A nanobody against a HAD-IA family hydrolase from Bacillota

The starting design is a nanobody that sits against its target, a HAD-IA family hydrolase from Bacillota, using both its framework and its three CDR loops. All structures and outcomes here come from comparing computed predictions, and none is measured.

Target sequence: MYKYLLIDFDGTMGETQETILEAFHTAIKEEGLQMPDDSDIKATIGLPLNPSFKKLFPGINDSKADELVKLYQKFYLQKCFSTLKPMPGLVETLEILKKEGKKMAVVSSRMTYLIVQLCDTLHIKDYFDCFIGQELVKKPKPFKDMAELAMTVLGAYKRETIMIGDTHFDIAMGNNCGIDTCWASYGYGKKETVEVDDPTYTIERFSDLTKIVK

Starting design: QVQLVESGGGSVQAGGSLRLSCVASGDTSSILLMGWFRQAPGKEREGVAALLVELDITYYADSVKGRFTVSLDNAKNTVYLQMNSLKPEDTALYYCAAIVHLGWSTYYRGGEIYWGQGTQVTVSA

Co-folded model of the target and the binder:
């Protein structure tokens, strides 16, 4: 039985990929760099932005990666609140989980303030007991750090905790923390990549989560 | 590097009040969050109340909402926890915590949590 739910935002609760891709394209074009294939850009979704740009452009230094991050953030923030859509059934599902007494945290590679603002925009902020963004931990997904901090905040036992996310970064983070995992197969992660992480459960829609965590 | 020193713990009867203080020293300019965690015997450490310093956003555990108040005196680098209407289940070792931003780099170093030594709060029936 799971009492504690660690839930990713992008691709799990929020439909954000189109705006993410647009922000990558615009930042890369602005810097005059060779545009990677969209498939390569999509594979970085779930990582923090600095490592994402270094993966896309091997050999750039920290200063250049940080400049790309700043450009990405500028362009993303211009549109993210107007383009944000919830995954189908999101609010209804969160309401059921809250009524069942589940303790819930958002665990995301975004900055904490942005996680809070995105959740507030979707009117889901009050379902969560805490929000853990990338700036609050030493190491990003797929390291255990974010999940471990979330569990510390919630007072969670590993055996009663499940990590829910759509990409390899989420499932591997849960594994590295020693907790059960639930792959949101409807999100942005590739099946062949996530299957290597051996998720404990797989759901095809967010509402299926109520069946897993009873 | 940041050092945290708690004070204000003690014993009180149910319904009473206590005020915890935590003074931060060292490189306090990079503190992102200050707050309070607690650990009761046989339980995991859990968050009680915290404040995001730059954003004036507070977190409270459901079990303490309406009874506890977290506040910050930036001039003194001191976070407070005002604990009212105390219950026996509030008995725990209370830890001050700070999350300090270590800067961005190729190795991606975000925040690191620092802990105080803890101060005991005991609430008798």
């Amino acid at each position: 039985m799971y009492k504690y739910l660690l839930i990713d935002f992008d691709g799990t609760m929020g439909e954000t990929q189109e705006t993410i891709l647009e922000a990558f394209h615009t930042a890369i074009k602005e810097e005059g760099l060779q545009m990677p294939d969209d498939s390569d850009i999509k594979a970085t979704i779930g990582l923090p932005l600095n490592p994402s740009f270094k993966k896309l452009f091997p050999g750039i230094n920290d200063s250049k990666a940080d400049e790309l991050v700043k450009l990405y953030q500028k362009f993303y923030l211009q549109k993210c609140f107007s383009t944000l859509k919830p995954m189908p059934g999101l609010v209804e599902t969160l309401e059921i989980l809250k009524k069942e007494g589940k303790k819930m945290a958002v665990v995301s590679s975004r900055m904490t303030y942005l996680i809070v603002q995105l959740c507030d925009t979707l009117h889901i902020k009050d379902y969560f007991d805490c929000f853990i963004g990338q700036e609050l931990v030493k190491k990003p997904k797929p390291f255990k750090d974010m999940a471990e901090l979330a569990m510390t905040v919630l007072g969670a036992y590993k055996r009663e905790t499940i990590m829910i996310g759509d990409t390899h970064f989420d499932i591997a983070m849960g594994n590295n923390c020693g907790i059960d995992t639930c792959w949101a197969s409807y999100g942005y992660g590739k099946k062949e990549t996530v299957e290597v992480d051996d998720p404990t459960y797989t759901i095809e829609r967010f509402s299926d989560l109520t069946k897993i965590v009873k | 590097q940041v050092q945290l020193v708690e004070s204000g713990g003690g014993s009180v009867q149910a319904g009473g009040s206590l005020r915890l203080s935590c003074v931060a020293s060292g490189d306090t300019s990079s503190i992102l969050l200050m707050g309070w965690f607690r650990q009761a015997p046989g339980k995991e450490r859990e968050g009680v109340a915290a404040l995001l310093v730059e954003l004036d956003i507070t977190y409270y555990a459901d079990s303490v909402k309406g009874r506890f108040t977290v506040s910050l005196d930036n001039a003194k680098n001191t976070v407070y926890l005002q604990m009212n209407s105390l219950k026996p289940e509030d008995t725990a070792l209370y830890y001050c915590a700070a999350i300090v931003h270590l800067g961005w780099s190729t190795y991606y170093r975000g925040g690191e949590i620092y802990w105080g030594q803890g101060t005991q709060v005991t609430v008798s029936a």

Numbering is sequential along each chain. In the binder's framework, F37 lies against target T152 and V153, W115 against T152, and E44 against G155 and Y157, while G47 makes a backbone hydrogen bond with V153. Binder D62 forms salt bridges with target K98 and K103, close to the like-charged D129.

In the binder's loops, L32 meets target E135, L55 meets Y113, I99 meets L136 and Y108 meets P140. Binder G111 makes backbone hydrogen bonds with target E135, V137 and K138. Each variant is built on and compared with the template, meaning the best design so far.

1. What is modeled here is Y108Q+E112W, and it appears to impair binding. In the template's CDR3, Y108 rests on target P140 and E112 grazes target K138, but neither replacement holds a contact. The pose shifts, and binder G111 loses its backbone hydrogen bonds. New links from binder Y59, D62 and G110 to target F131, K3 and V137, respectively, do not seem to compensate. Neither change can be blamed alone, and both are dropped.

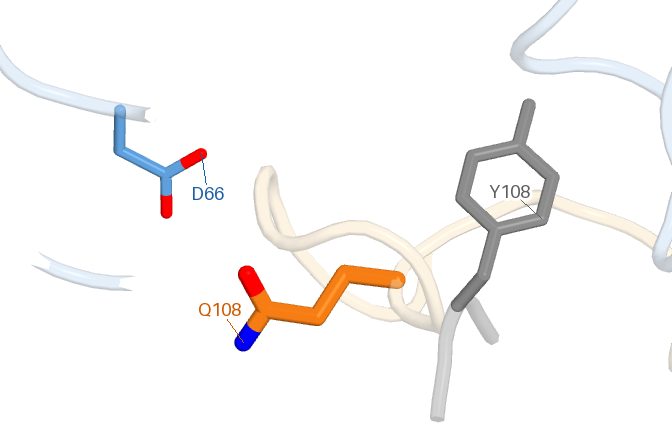
Y108Q near target D66, with the old binder laid onto the new pose, the old side chain in gray, the new one in orange and the target in blue. In every panel, a dashed line is a polar contact in that particular model; some don't hold up in repeat predictions, and the text doesn't count them.

2. Predicted binding for R109P is far worse than the template's. Binder R109, in CDR3, has no lasting target contact, yet the variant cannot be placed reliably. Proline restricts the backbone and removes an amide hydrogen, which may disturb the loop leading into G111.

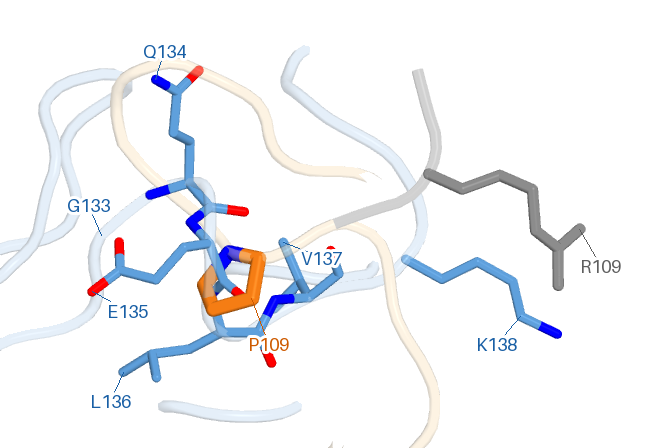
R109P laid onto the template's pose, beside target residues G133 through K138.

3. When it comes to R109T, modeled binding gets far worse. No convincing pose emerges, and there is no lost arginine contact to explain it. Since threonine and proline both fare badly, the loop may need a long, flexible residue here.

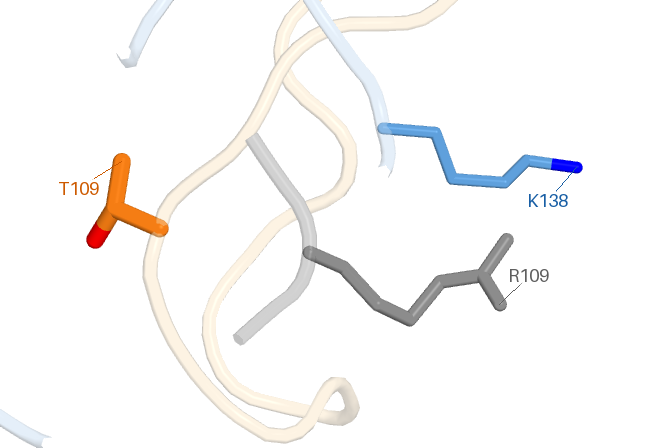
R109T laid onto the template's pose, with target K138.

4. The predicted binding call for Y59R+I99V is a large loss. In the template, Y59 of CDR2 brushes target D129 and C130, and I99 of CDR3 sits against target L136. The variant has no dependable pose. Exchanging a ring for a charged chain could be responsible, as could shortening a hydrophobic contact.

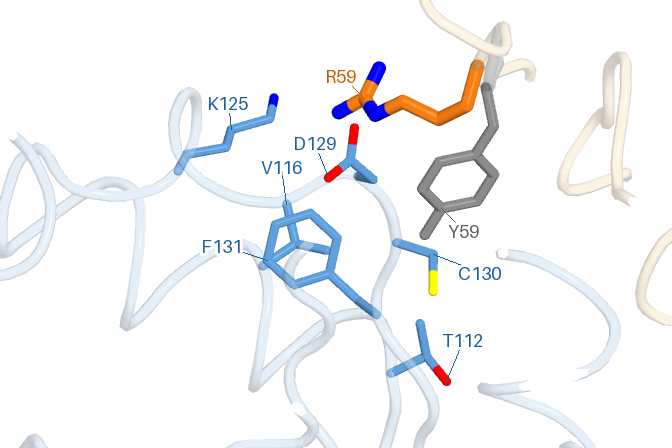
Y59R laid onto the template's pose, among target residues including K125, D129, C130 and F131.

5. Modeling T106K suggests that it enhances binding. In CDR3, the threonine lightly touches the target's D62, whereas the lysine lightly touches its D66. Binder Y107 also settles against D66, while Y108 leaves target P140. A positive charge plausibly suits this acidic patch, although the direct contact is faint and the rearrangement may matter as much. T106K joins the template.

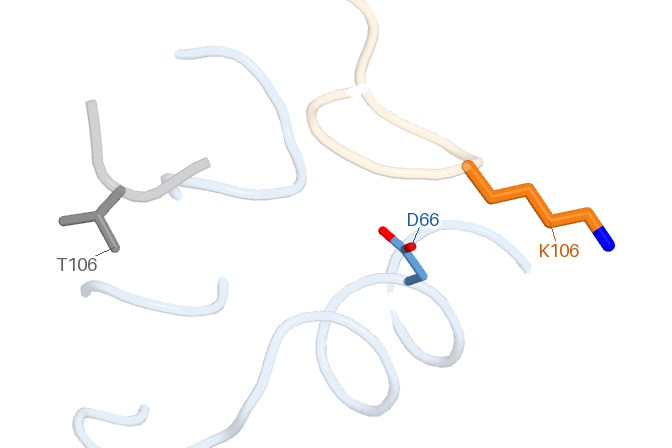
T106K and target D66, with the old binder laid onto the new pose.

6. Binding for G110H+E112W is expected to fall far below the template's. Before the change, binder G110 skims target Q134, E135, V137 and K138, and E112 just reaches K138. Afterward the binder has no clear placement. Rings on either side of G111 might disrupt its backbone bonds, but their separate effects are unknown.

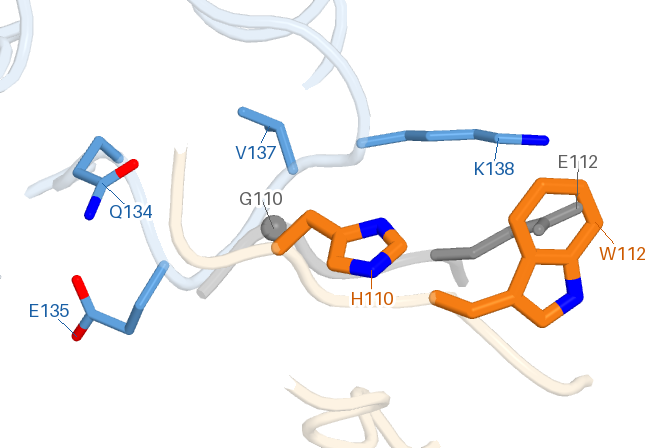
G110H+E112W with target Q134, E135, V137 and K138.

7. With G110K, predicted binding gets better. The lysine keeps the glycine's light touch on target E135, V137 and K138, though not on Q134. Binder R109 now leans on E135, and binder Y59 moves from target F131 to V153. The added charge may complement E135, but no salt bridge appears, so the benefit could be indirect. G110K is carried forward alongside T106K.

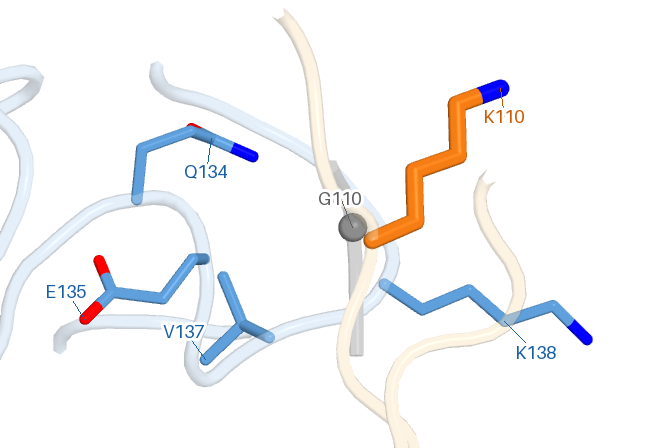
G110K with target Q134, E135, V137 and K138.

8. The computed call for Y108G is a large loss of binding. In the current template, binder Y108 nestles against target P48, N50, P51 and Q134. Glycine removes the side chain, and the variant finds no reliable pose. Aromatic rings fit well against prolines, so lost packing is a likely cause, perhaps together with a looser CDR3.

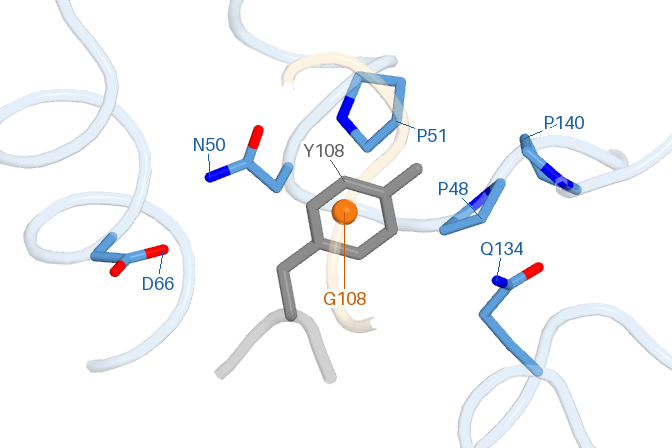
Y108G laid onto the template's pose, near target residues including P48, N50, P51 and Q134.

9. The change modeled in this case is I99L, and it appears to impair binding severely. The isoleucine contacts target L136, while the leucine variant cannot be positioned with confidence. The two residues match in size and are both hydrophobic, which suggests that the position of the branch matters, either for the fit against L136 or for supporting the base of CDR3.

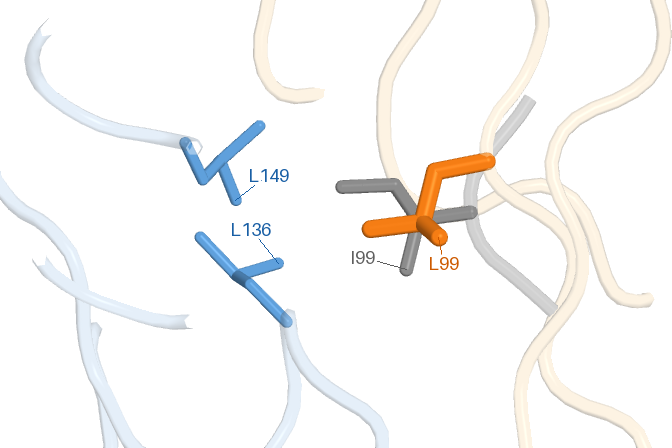
I99L with target L136 and L149.

10. Predicted binding for Y108F+G111Y is much poorer than the template's. Binder Y108 gives up its hydroxyl at the patch around target P48 and P51, and G111 gains a large ring where its backbone bonds to target E135, V137 and K138. No credible pose results. Crowding at that close approach is a reasonable guess, but Y108F is not tested alone.

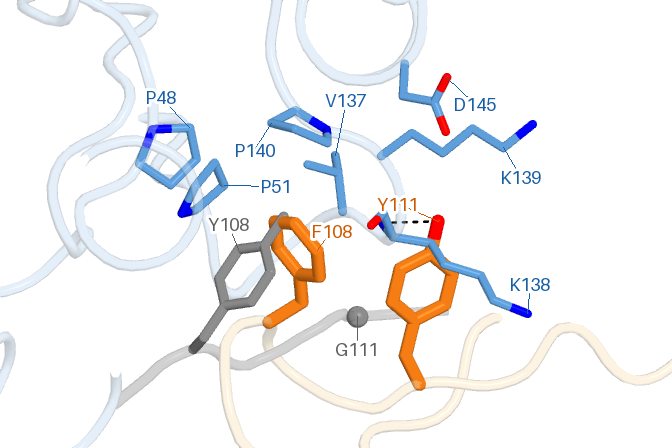
Y108F+G111Y with target residues including P48, P51, V137, K138 and P140.

11. As for K106P, computed binding gets far worse. Binder K106 has no persistent target contact in this template, so contacts do not explain why the pose becomes uncertain. Proline may force a backbone shape that displaces the neighboring Y107 and Y108.

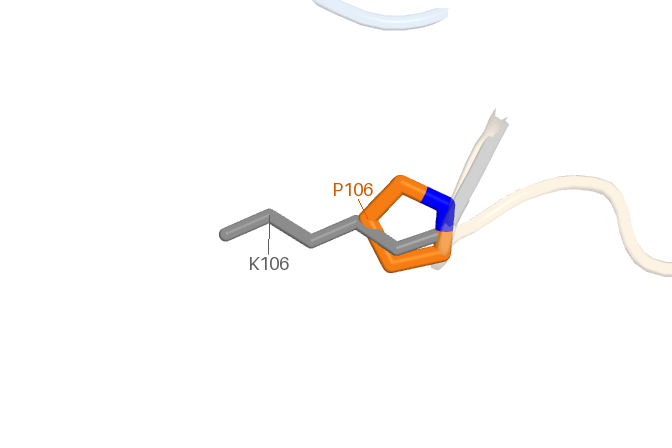
K106P, with no target residue close enough to be drawn.

12. The predicted call for L55F+I99W is a large loss of binding. In the template, L55 of CDR2 lies against target Y113 and I99 against target L136. With both enlarged to aromatics, the binder lacks a settled pose. The result fits the sensitivity seen with I99L, though L55F may also contribute.

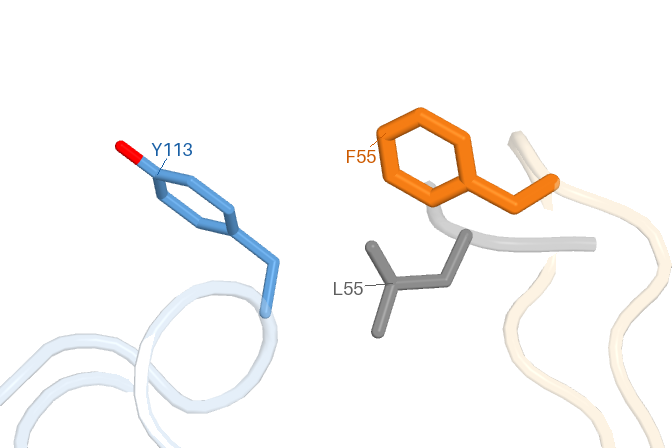
L55F laid onto the template's pose, beside target Y113.

13. As modeled, Y59D+K110R appears to weaken binding greatly. Binder Y59 rests on target D129 and V153 in the template, and K110 brushes E135, V137 and K138. The variant yields no trustworthy placement. Aspartate removes the ring and brings a negative charge toward D129, which looks more disruptive than exchanging two basic residues, but the effects are not separated.

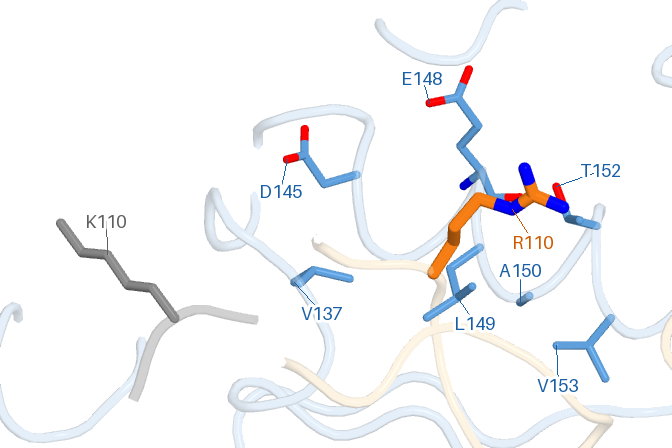
K110R laid onto the template's pose, near target residues including V137, D145, E148 and L149.

14. Expected binding for Y59K is far below the template's. The tyrosine that covers target D129 and V153 is gone, and no firm pose is found. Lysine could in principle pair with D129, so the result suggests that this site depends more on the ring's packing than on charge.

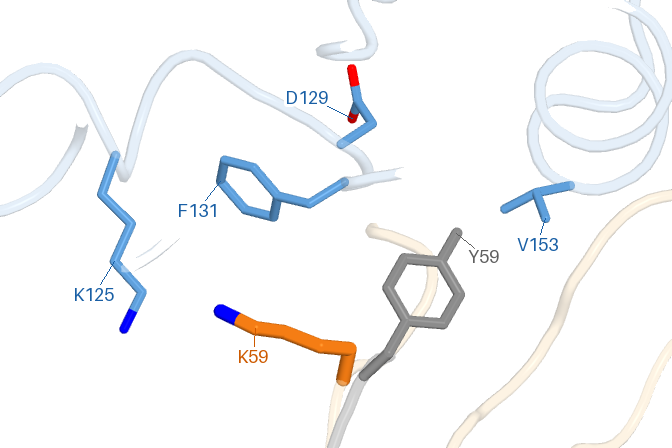
Y59K laid onto the template's pose, with target K125, D129, F131 and V153.

15. When it comes to I57L+W104D, predicted binding gets better. In CDR2, I57 has no stable contact, whereas L57 reaches target V116. In CDR3, W104 lies against the target's D62, whereas D104 holds no contact. The new hydrophobic pairing may help, and removing the tryptophan may let CDR3 settle differently, but neither change can take the credit alone. Both are kept.

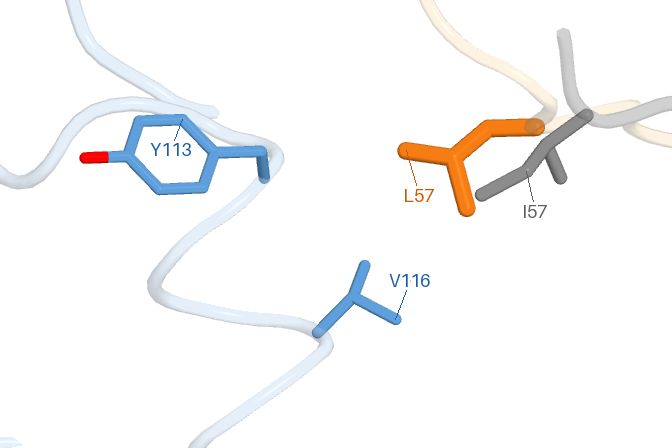
I57L with target Y113 and V116.

The best design overall is variant 15, which carries I57L+W104D+T106K+G110K. It is predicted to bind far better than the starting design, and its interface is modeled with confidence.

Final design: QVQLVESGGGSVQAGGSLRLSCVASGDTSSILLMGWFRQAPGKEREGVAALLVELDLTYYADSVKGRFTVSLDNAKNTVYLQMNSLKPEDTALYYCAAIVHLGDSKYYRKGEIYWGQGTQVTVSA

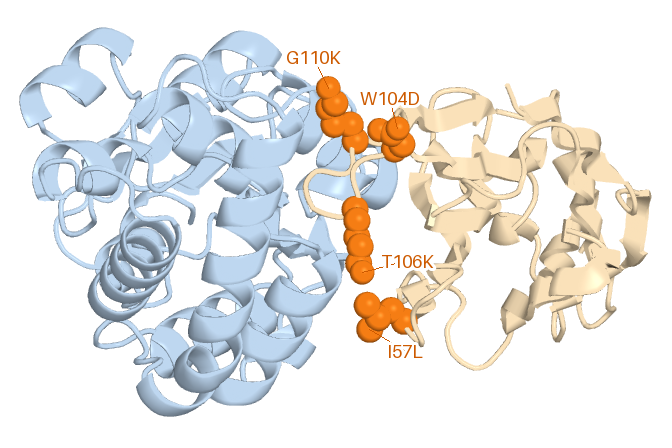
The whole final complex, with the target in pale blue, the binder in pale orange and the side chains that differ from the start as orange spheres.

The predictions favor a binder whose CDR3 runs closely along target E135 to K138. That means glycine at binder position 111, where the backbone makes hydrogen bonds, and isoleucine at 99 against L136. Long basic side chains suit 109 and 110, which finally rest on E135 and K138. Binder position 108 favors tyrosine against target P48, N50, P51 and Q134. Lysine is preferred at 106, between S105, which hydrogen bonds to target D66, and Y107, which lies on D66, V69 and K70.

In CDR2, the favored arrangement has tyrosine at 59 against target D129, C130 and V153, with leucines at 52, 55 and 57 meeting target T112, Y113 and V116. The evidence for L57 comes only in combination with D104. Binder framework residues F37, E44, G47 and W115 cover the target stretch from T152 to Y157, and binder D62 pairs with K103, though no variant tests these positions.

The predictions argue against proline at binder positions 106 and 109, threonine at 109, glycine at 108, a charged residue at 59, and even leucine at 99. Bulky rings at 110 to 112 also deserve caution, although they appear only in paired changes. A CDR3 residue with little target contact should not be assumed free to change, since it may hold its neighbors in place.